Side-chain swaps in a minibinder for an OsmC-like protein

The target is an OsmC-like protein from Eubacteriales, or possibly one domain of it: MVPEETCIVAEGLMFRLDYYLRPRKQRDYEVEVIKTSMVGPQERAKFCLPTCSQEKAKEIVKILAKCSVTPACLDDVMCEVEVLYLS

The starting binder is a helical miniprotein of 72 residues: SEAEREREEALLEARIAIAVAASRSGQSKEEAMREIEDVRERALEEVEEPTEEFREDVEILVEAGVERVRRQ

Predicted structure:
């Protein structure tokens, strides 16, 4: 069986954002944000959520999508979020 | 409790929205700070029962976000 991954899409007028949540080592998750637009190269960024429950990780990804977090700001955003997944 | 969980989600959402506003390119400082000020209103509307503690937490986040932008 293929390992489960989650994909959420946020779509605007000029571009589309795809948010992936992929399991890694035990209880680690990787978040990837991919921005595809009509012009320019596809942008991508990844962030590792260490020791995080799947439920919490999915919640974080849903909120990232709701806020239209882009690859360019993912690191800054996750610096703000990191305290929550340590609890 | 479900009310507490709702407030925690709203605070996380507010924190992320502020970080996005502070990081957005092509936007003036005034526009970024206004966007951050708007986060307060949205967070308070999003929860059914905002406690005084919740209001204070939102204010702390908004004030920090505005100051972050002002220093840029």
């Amino acid at each position: 069986m293929v390992p489960e991954e989650t994909c959420i899409v946020a779509e605007g007028l000029m571009f589309r954002l795809d948010y992936y949540l992929r399991p890694r080592k035990q209880r680690d998750y990787e978040v990837e944000v991919i921005k595809t637009s009509m012009v320019g190269p596809q942008e991508r960024a990844k962030f590792c959520l260490p020791t995080c429950s799947q439920e919490k990780a999915k919640e974080i990804v849903k909120i990232l999508a709701k806020c239209s977090v882009t690859p360019a700001c993912l690191d800054d955003v996750m610096c703000e979020v990191e305290v929550l997944y340590l609890s | 409790s479900e009310a507490e969980r709702e407030r925690e989600e709203a605070l996380l959402e507010a924190r992320i929205a502020i970080a996005v506003a502070a990081s957005r390119s092509g936007q003036s400082k005034e526009e970024a700070m206004r966007e951050i000020e708007d986060v307060r209103e949205r967070a308070l509307e999003e929860v059914e029962e905002p406690t005084e503690e919740f209001r204070e937490d939102v204010e702390i986040l908004v004030e920090a976000g505005v100051e972050r932008v002002r220093r840029q």

The site is mostly helical, with a hydrophobic patch formed by the target's Ile63, Cys67, Val77, Val81 and Leu84 and bordered by its charged Glu59, Lys66 and Glu80. The binder's first helix lays Leu12 and Ile16 on this patch. Its Glu13 and Glu46 form salt bridges with target Lys66, and its Arg15 pairs with target Glu80.

All structures and binding effects here are computed, and however plausible, none has been measured. Each variant makes its swaps in the current lead, the best binder so far, which is initially the starting design.

1. E9L/I16R/S23N changes three positions along helix 1. Glu9 lies against the like-charged target Glu59, Ile16 rests on target Ile63, Cys67, Val77 and Val81, and Ser23 grazes target Cys73 and Asp76. What happens to predicted binding is that it drops sharply. The binder has no reliable placement, so new contacts cannot be assigned. Putting a charged arginine on the hydrophobic patch is the likeliest problem, though the other swaps may contribute.

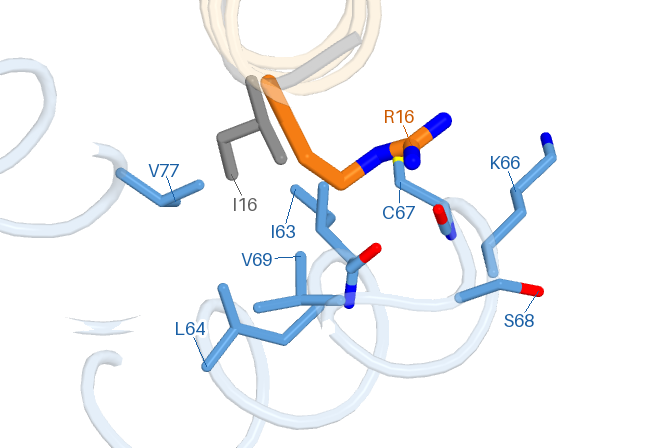
I16R laid onto the earlier design's pose, with the old side chain gray, the new one orange, and target residues including Ile63, Cys67 and Val77 blue. Here and below, any dashes link polar atoms that lie close in one sampled model; the text goes by what most predictions agree on, which may be fewer bonds.

2. R5K/L12E replaces Arg5, which just reaches target Glu59, and Leu12, which sits on target Ile63, Val81 and Leu84. As a result, much of the predicted affinity is lost. No well-defined complex emerges. Lysine is a conservative change at a marginal position, so suspicion falls on the glutamate, which would have to shed water to lie among aliphatic side chains.

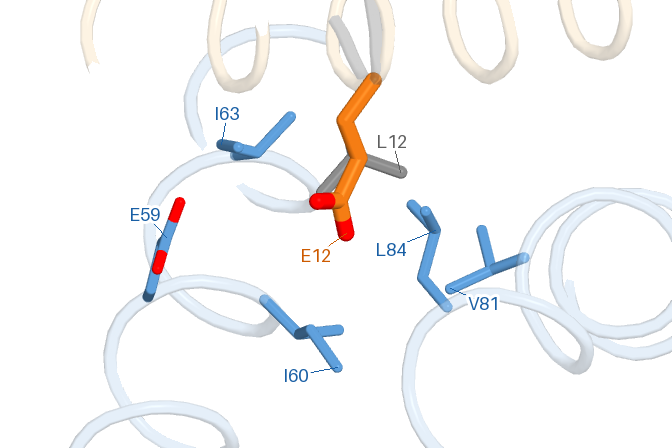
L12E laid onto the earlier design's pose, near target Ile63, Val81 and Leu84.

3. E9R/E13W/R68H alters Glu9 beside target Glu59, Glu13 on target Ile63 and Lys66, and Arg68, which brushes target Glu80 from helix 3. The verdict is greatly reduced binding in the prediction, with the docking left uncertain. Arginine might seem a better neighbor for target Glu59, but any benefit is perhaps outweighed by trading Glu13's salt bridge for a bulky indole.

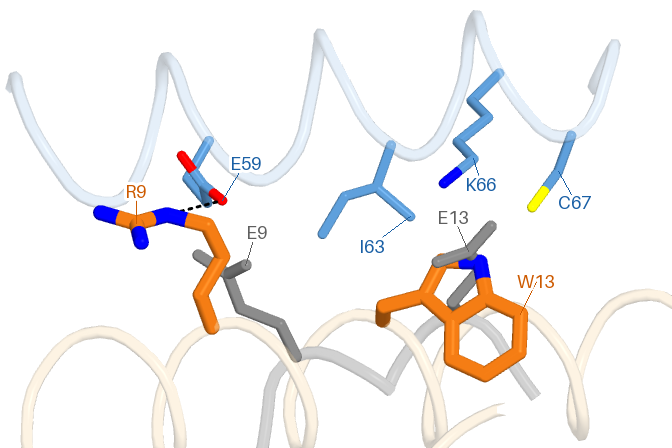
E13W and E9R with target Glu59, Ile63, Lys66 and Cys67.

4. E9Q/E13I/E46S removes three acids: Glu9 next to target Glu59, and both partners of target Lys66, Glu13 on helix 1 and Glu46 on helix 2. With these swaps, computed binding goes down, and the binder's position is unresolved. A reasonable reading is that leaving the lysine without either carboxylate costs more than easing repulsion at position 9 returns.

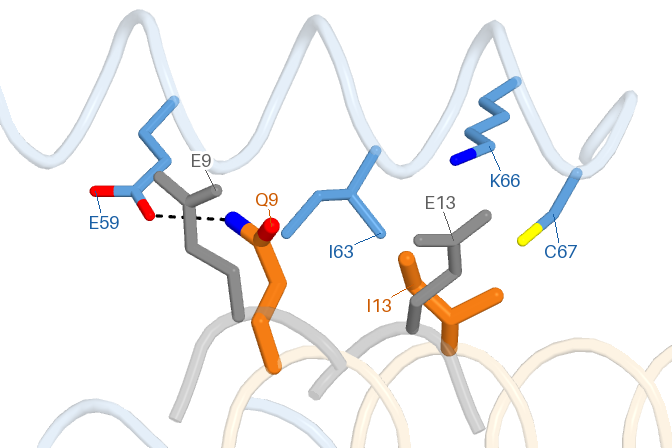
E13I and E9Q beside target Glu59, Ile63 and Lys66.

5. L12Y/E13D/E46Q changes the leucine on target Ile63, Val81 and Leu84, along with both acids paired with target Lys66. The result is a large loss of modelled affinity, with no dependable interface to inspect. Tyrosine may be too large for the leucine's place, while a shortened acid and a neutral amide probably hold the lysine less well.

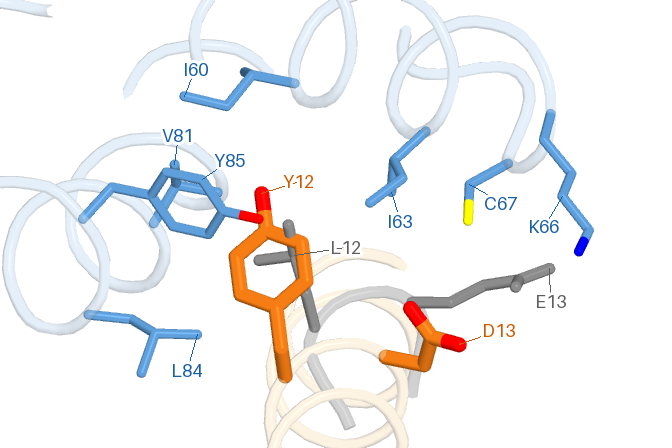
L12Y and E13D with target Ile63, Lys66, Val81 and Leu84.

6. L12V/E13D/V20I shortens Leu12 on the hydrophobic patch and Glu13 at target Lys66, and enlarges Val20, which lightly meets target Cys67, Val69, Cys73 and Val77. The verdict is much weaker predicted binding. The complex is poorly defined, but since each swap keeps its chemical class, the loss suggests that reach and shape matter here.

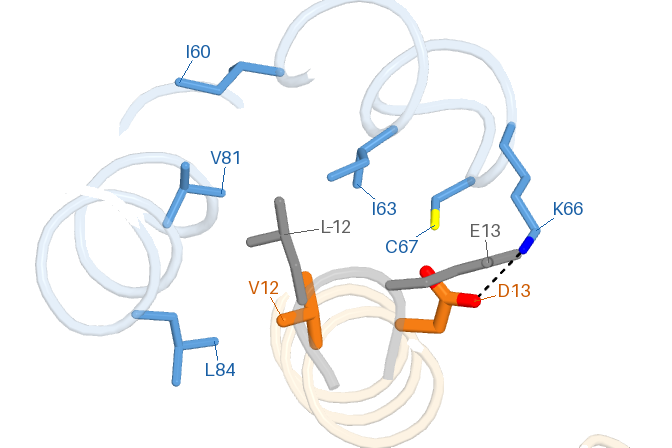
L12V and E13D facing target Ile63, Lys66, Val81 and Leu84.

7. E9I/L12Q/I16L replaces Glu9, by target Glu59, and both Leu12 and Ile16, which share target Ile63 and Val81. What happens to modelled binding is that it falls steeply, leaving no trustworthy arrangement. Glutamine would bring an amide to a surface with few hydrogen-bond partners, and leucine branches differently from isoleucine, so either could disturb the fit.

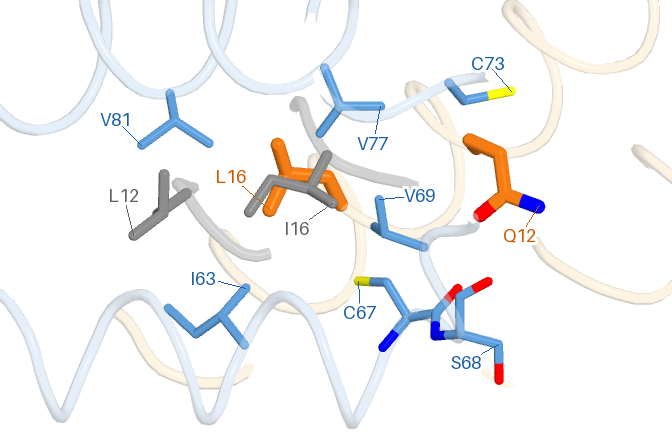
I16L and L12Q with target Ile63, Cys67, Val77 and Val81.

8. E13D/I16V takes one carbon from Glu13, which touches target Ile63 and Lys66, and one from Ile16 in the middle of the patch. As a result, predicted affinity is largely lost, and the binder finds no settled position. Aspartate may fall short of the lysine and valine may leave a gap, but this pair alone cannot separate the two effects.

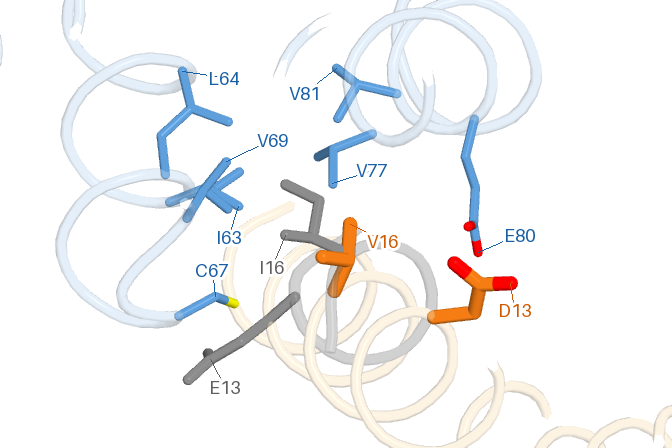
I16V and E13D near target Ile63, Cys67, Val77 and Val81.

9. V20A/V47E trims Val20, in glancing contact with target Cys67, Val69, Cys73 and Val77, and charges Val47, a loop residue with no lasting target contact. The computed verdict is reduced binding. Ala20 now rests on target Cys73, as do the binder's Ser23 and Arg24, and Ser23 also meets target Asp76. These added contacts do not explain the loss. The new glutamate might unsettle the binder's own loop, but that is conjecture.

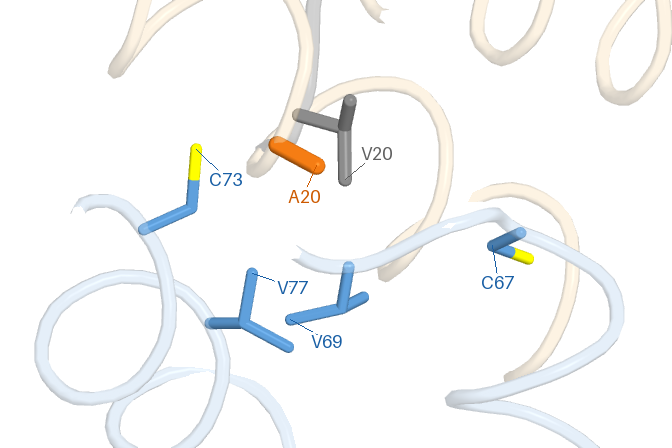
V20A among target Cys67, Val69, Cys73 and Val77.

10. L12M/I16L puts other hydrophobic residues in place of the pair covering target Ile63, Val81 and their neighbors. Predicted binding goes far down, and no convincing complex forms. Hydrophobicity alone seems insufficient: methionine is more flexible than leucine, and moving the branch point at position 16 changes the shape offered to the target.

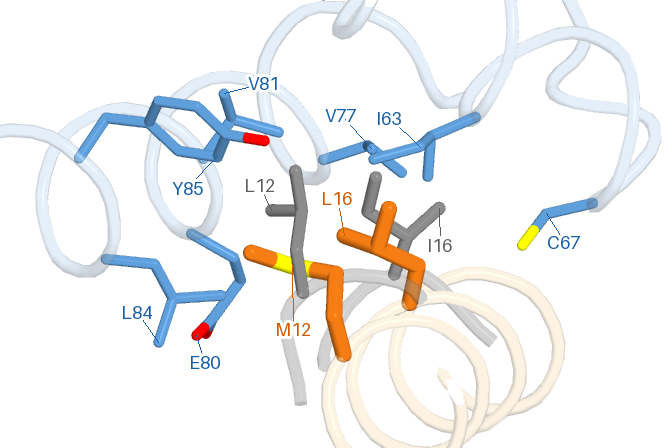
I16L and L12M against target Ile63, Val77, Val81 and Leu84.

11. L12Q/R15K/V20I changes Leu12 on the patch, Arg15 in its salt bridge with target Glu80, and Val20 at the fringe near target Cys73. As a result, a great deal of expected affinity is lost. The placement is too uncertain to give contacts. Lysine keeps the positive charge, so the polar residue at position 12 is the stronger suspect, although crowding at position 20 is also possible.

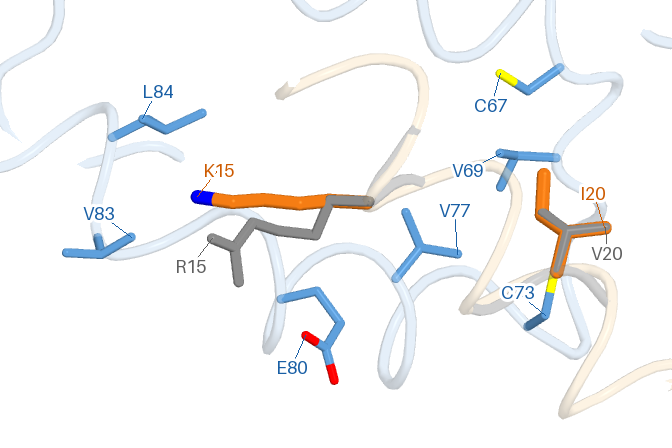
V20I and R15K laid onto the earlier design's pose, with target Cys73, Val77 and Glu80.

12. L12V/E46Q shortens the leucine on target Ile63, Val81 and Leu84 and neutralizes the helix 2 partner of target Lys66. The verdict is reduced binding, as modelled. Val12 lies against target Leu84 and Tyr85 but no longer against Ile63 or Val81, and Gln46 only skims target Lys66. Withdrawal from the center of the patch is a plausible cause, with the missing salt bridge perhaps adding to it.

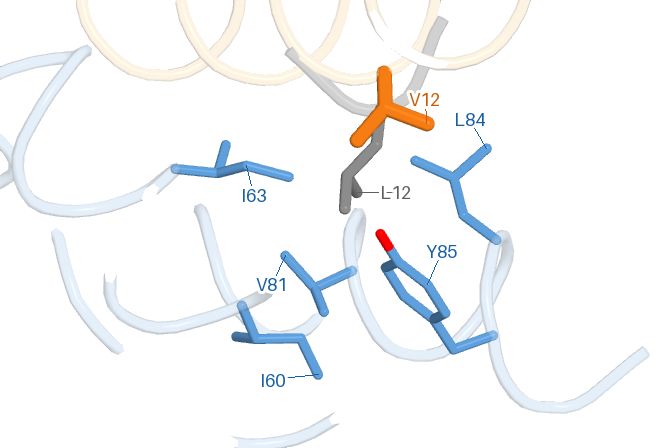
L12V with target Ile63, Val81, Leu84 and Tyr85.

13. E9Q/E13S/R15E changes the helix 1 residues facing target Glu59, Lys66 and Glu80, respectively. What happens to computed binding is that it drops heavily, with no clear docking geometry. Serine cannot replace Glu13's salt bridge, and a glutamate at position 15 would face another acid, so the charged border probably suffers on both sides.

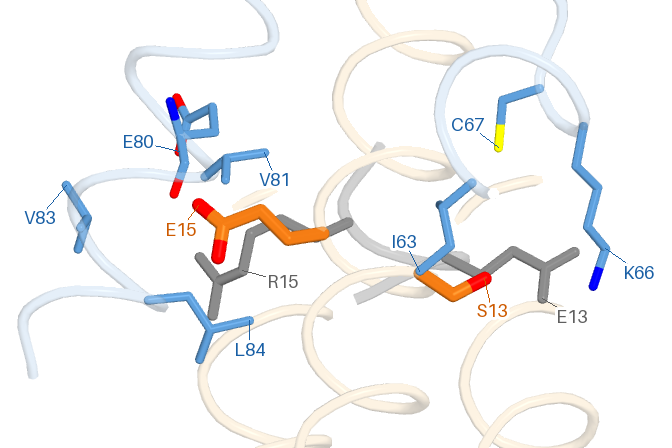
R15E and E13S with target Ile63, Lys66 and Glu80.

14. E9W/L12Y/R68V puts aromatic rings in place of Glu9, by target Glu59, and Leu12, on the patch, and removes Arg68's faint contact with target Glu80. As a result, predicted affinity is lost. The binding mode is uncertain, though two large rings about a turn apart could keep the helix from seating closely.

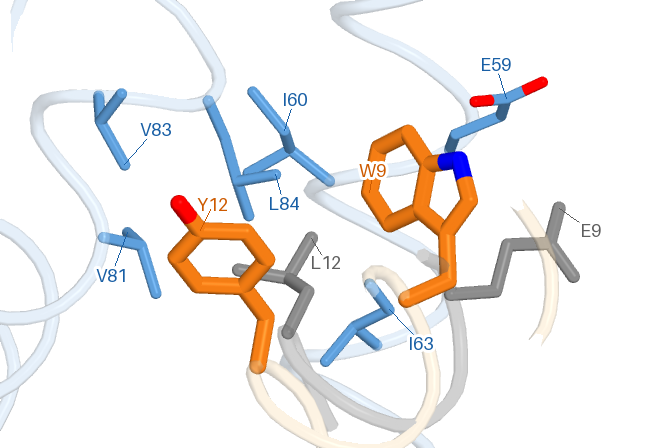
L12Y and E9W near target Glu59, Ile63, Val81 and Leu84.

15. R5E/R55L reverses the charge of Arg5, which grazes target Glu59, and replaces Arg55 on helix 3, which has no persistent target contact. The verdict is essentially unchanged predicted binding, and the starting design remains the current lead. Neither new residue engages the target steadily, which is probably why such drastic changes in chemistry matter so little.

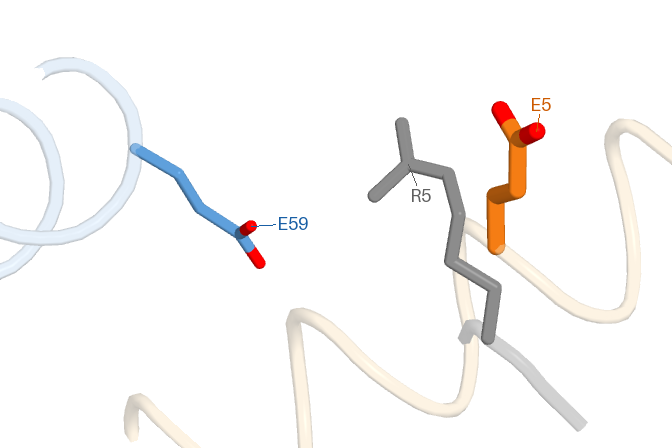
R5E and target Glu59.

16. R15I/V20A/S25P replaces Arg15, salt-bridged to target Glu80, Val20, loosely touching the area around target Cys73, and Ser25, a loop residue with no regular target contact. Predicted binding goes up substantially, and this variant becomes the current lead. Ile15 lies against target Glu80, Val81 and Leu84, Ala20 keeps only light contacts, and Pro25 brushes target Cys73. The binder's Leu12, Ala19 and Ser23 also gain contacts with target Glu59, Glu80 and Cys73, respectively. Isoleucine plausibly widens the hydrophobic face, while alanine may allow a closer approach and proline may stiffen the loop. No single swap can take the credit, and V20A was also part of a losing pair in variant 9.

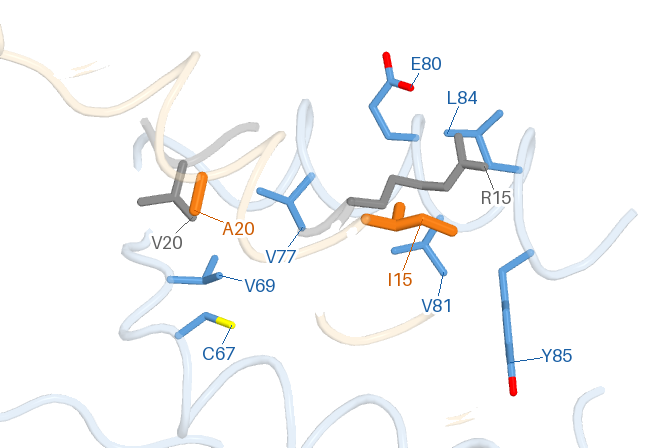
R15I and V20A with target Cys67, Val77, Glu80, Val81 and Leu84.

17. S23A/R24A, added to R15I/V20A/S25P, changes Ser23, now resting on target Cys73, and the loop residue Arg24, which skims target Cys67, Ser68 and Cys73. As a result, modelled affinity is gained, and both swaps join the current lead. Ala23 sits against target Cys73 and Asp76, while Ala24 keeps only a slight touch on Cys73. Alanine favors helix more than serine does and has no hydroxyl to desolvate, and dropping a long, little-used arginine may also help.

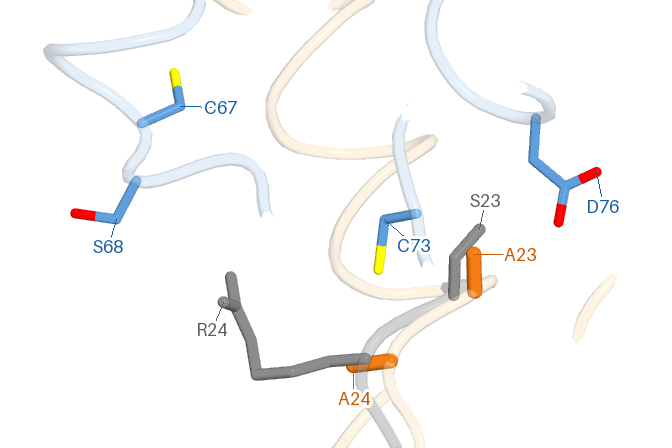
S23A and R24A beside target Cys67, Ser68, Cys73 and Asp76.

18. I16V/A19S/E46Q alters Ile16, which in the current lead touches target Ile63, Leu64, Cys67, Val77 and Val81, along with Ala19 on target Val77 and Glu80, and Glu46 at target Lys66. The verdict is about the same predicted binding, so these swaps are not kept. Val16 loses target Val81, Ser19 keeps alanine's partners, and Gln46 hardly reaches the lysine. A hydrogen bond from binder Glu8 to target Tyr85 also disappears. The contacts do not explain why so little changes. This tolerance hints that E13D and L12V were the costlier swaps in variants 8 and 12, though the remodelled interface may simply be more forgiving.

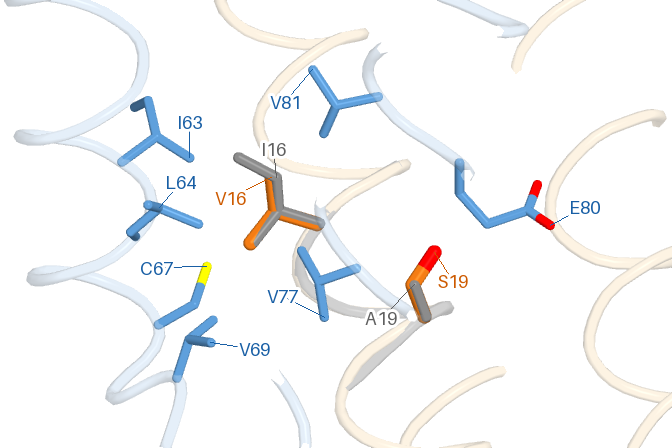
I16V and A19S with target Ile63, Cys67, Val77, Glu80 and Val81.

The best design overall is variant 17, which carries R15I/V20A/S23A/R24A/S25P and is predicted to bind far better than the start: SEAEREREEALLEAIIAIAAAAAAPGQSKEEAMREIEDVRERALEEVEEPTEEFREDVEILVEAGVERVRRQ

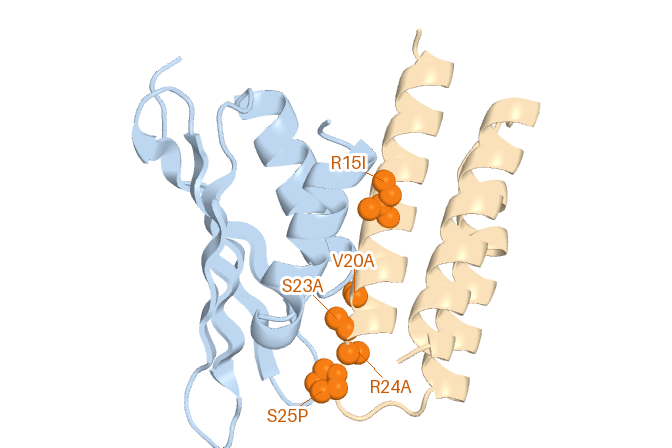
The whole final complex, with the target pale blue, the binder pale orange, and side chains that differ from the start as orange spheres.

For this target, the predictions favor a helix with a closely fitted aliphatic face. Binder Leu12 covers target Glu59, Ile60, Ile63, Val81 and Tyr85, binder Ile15 covers target Glu80, Val81 and Leu84, and binder Ile16 covers target Ile63, Leu64, Cys67, Val77 and Val81. Toward target Cys73 and Asp76, small residues are favored, with alanines at binder positions 19, 20, 23 and 24 leading into Pro25, although serine at 19 is tolerated in one combination.

Around that face, the favored design pairs its Glu13 and Glu46 with target Lys66, its Glu9 with target Lys62 despite the nearby Glu59, and its Arg68 with target Glu80, while its Glu8 hydrogen-bonds to target Tyr85. Of the two acids at Lys66, Glu46 looks the more dispensable.

Every variant that replaces binder Glu9, Leu12 or Glu13 is predicted to bind worse, though always with other swaps present. The predictions therefore favor keeping those three, along with a beta-branched hydrophobic residue at 16. They argue against charged or polar groups on the hydrophobic patch, aromatic bulk at 9, 12 or 13, and shorter side chains at 12 or 13.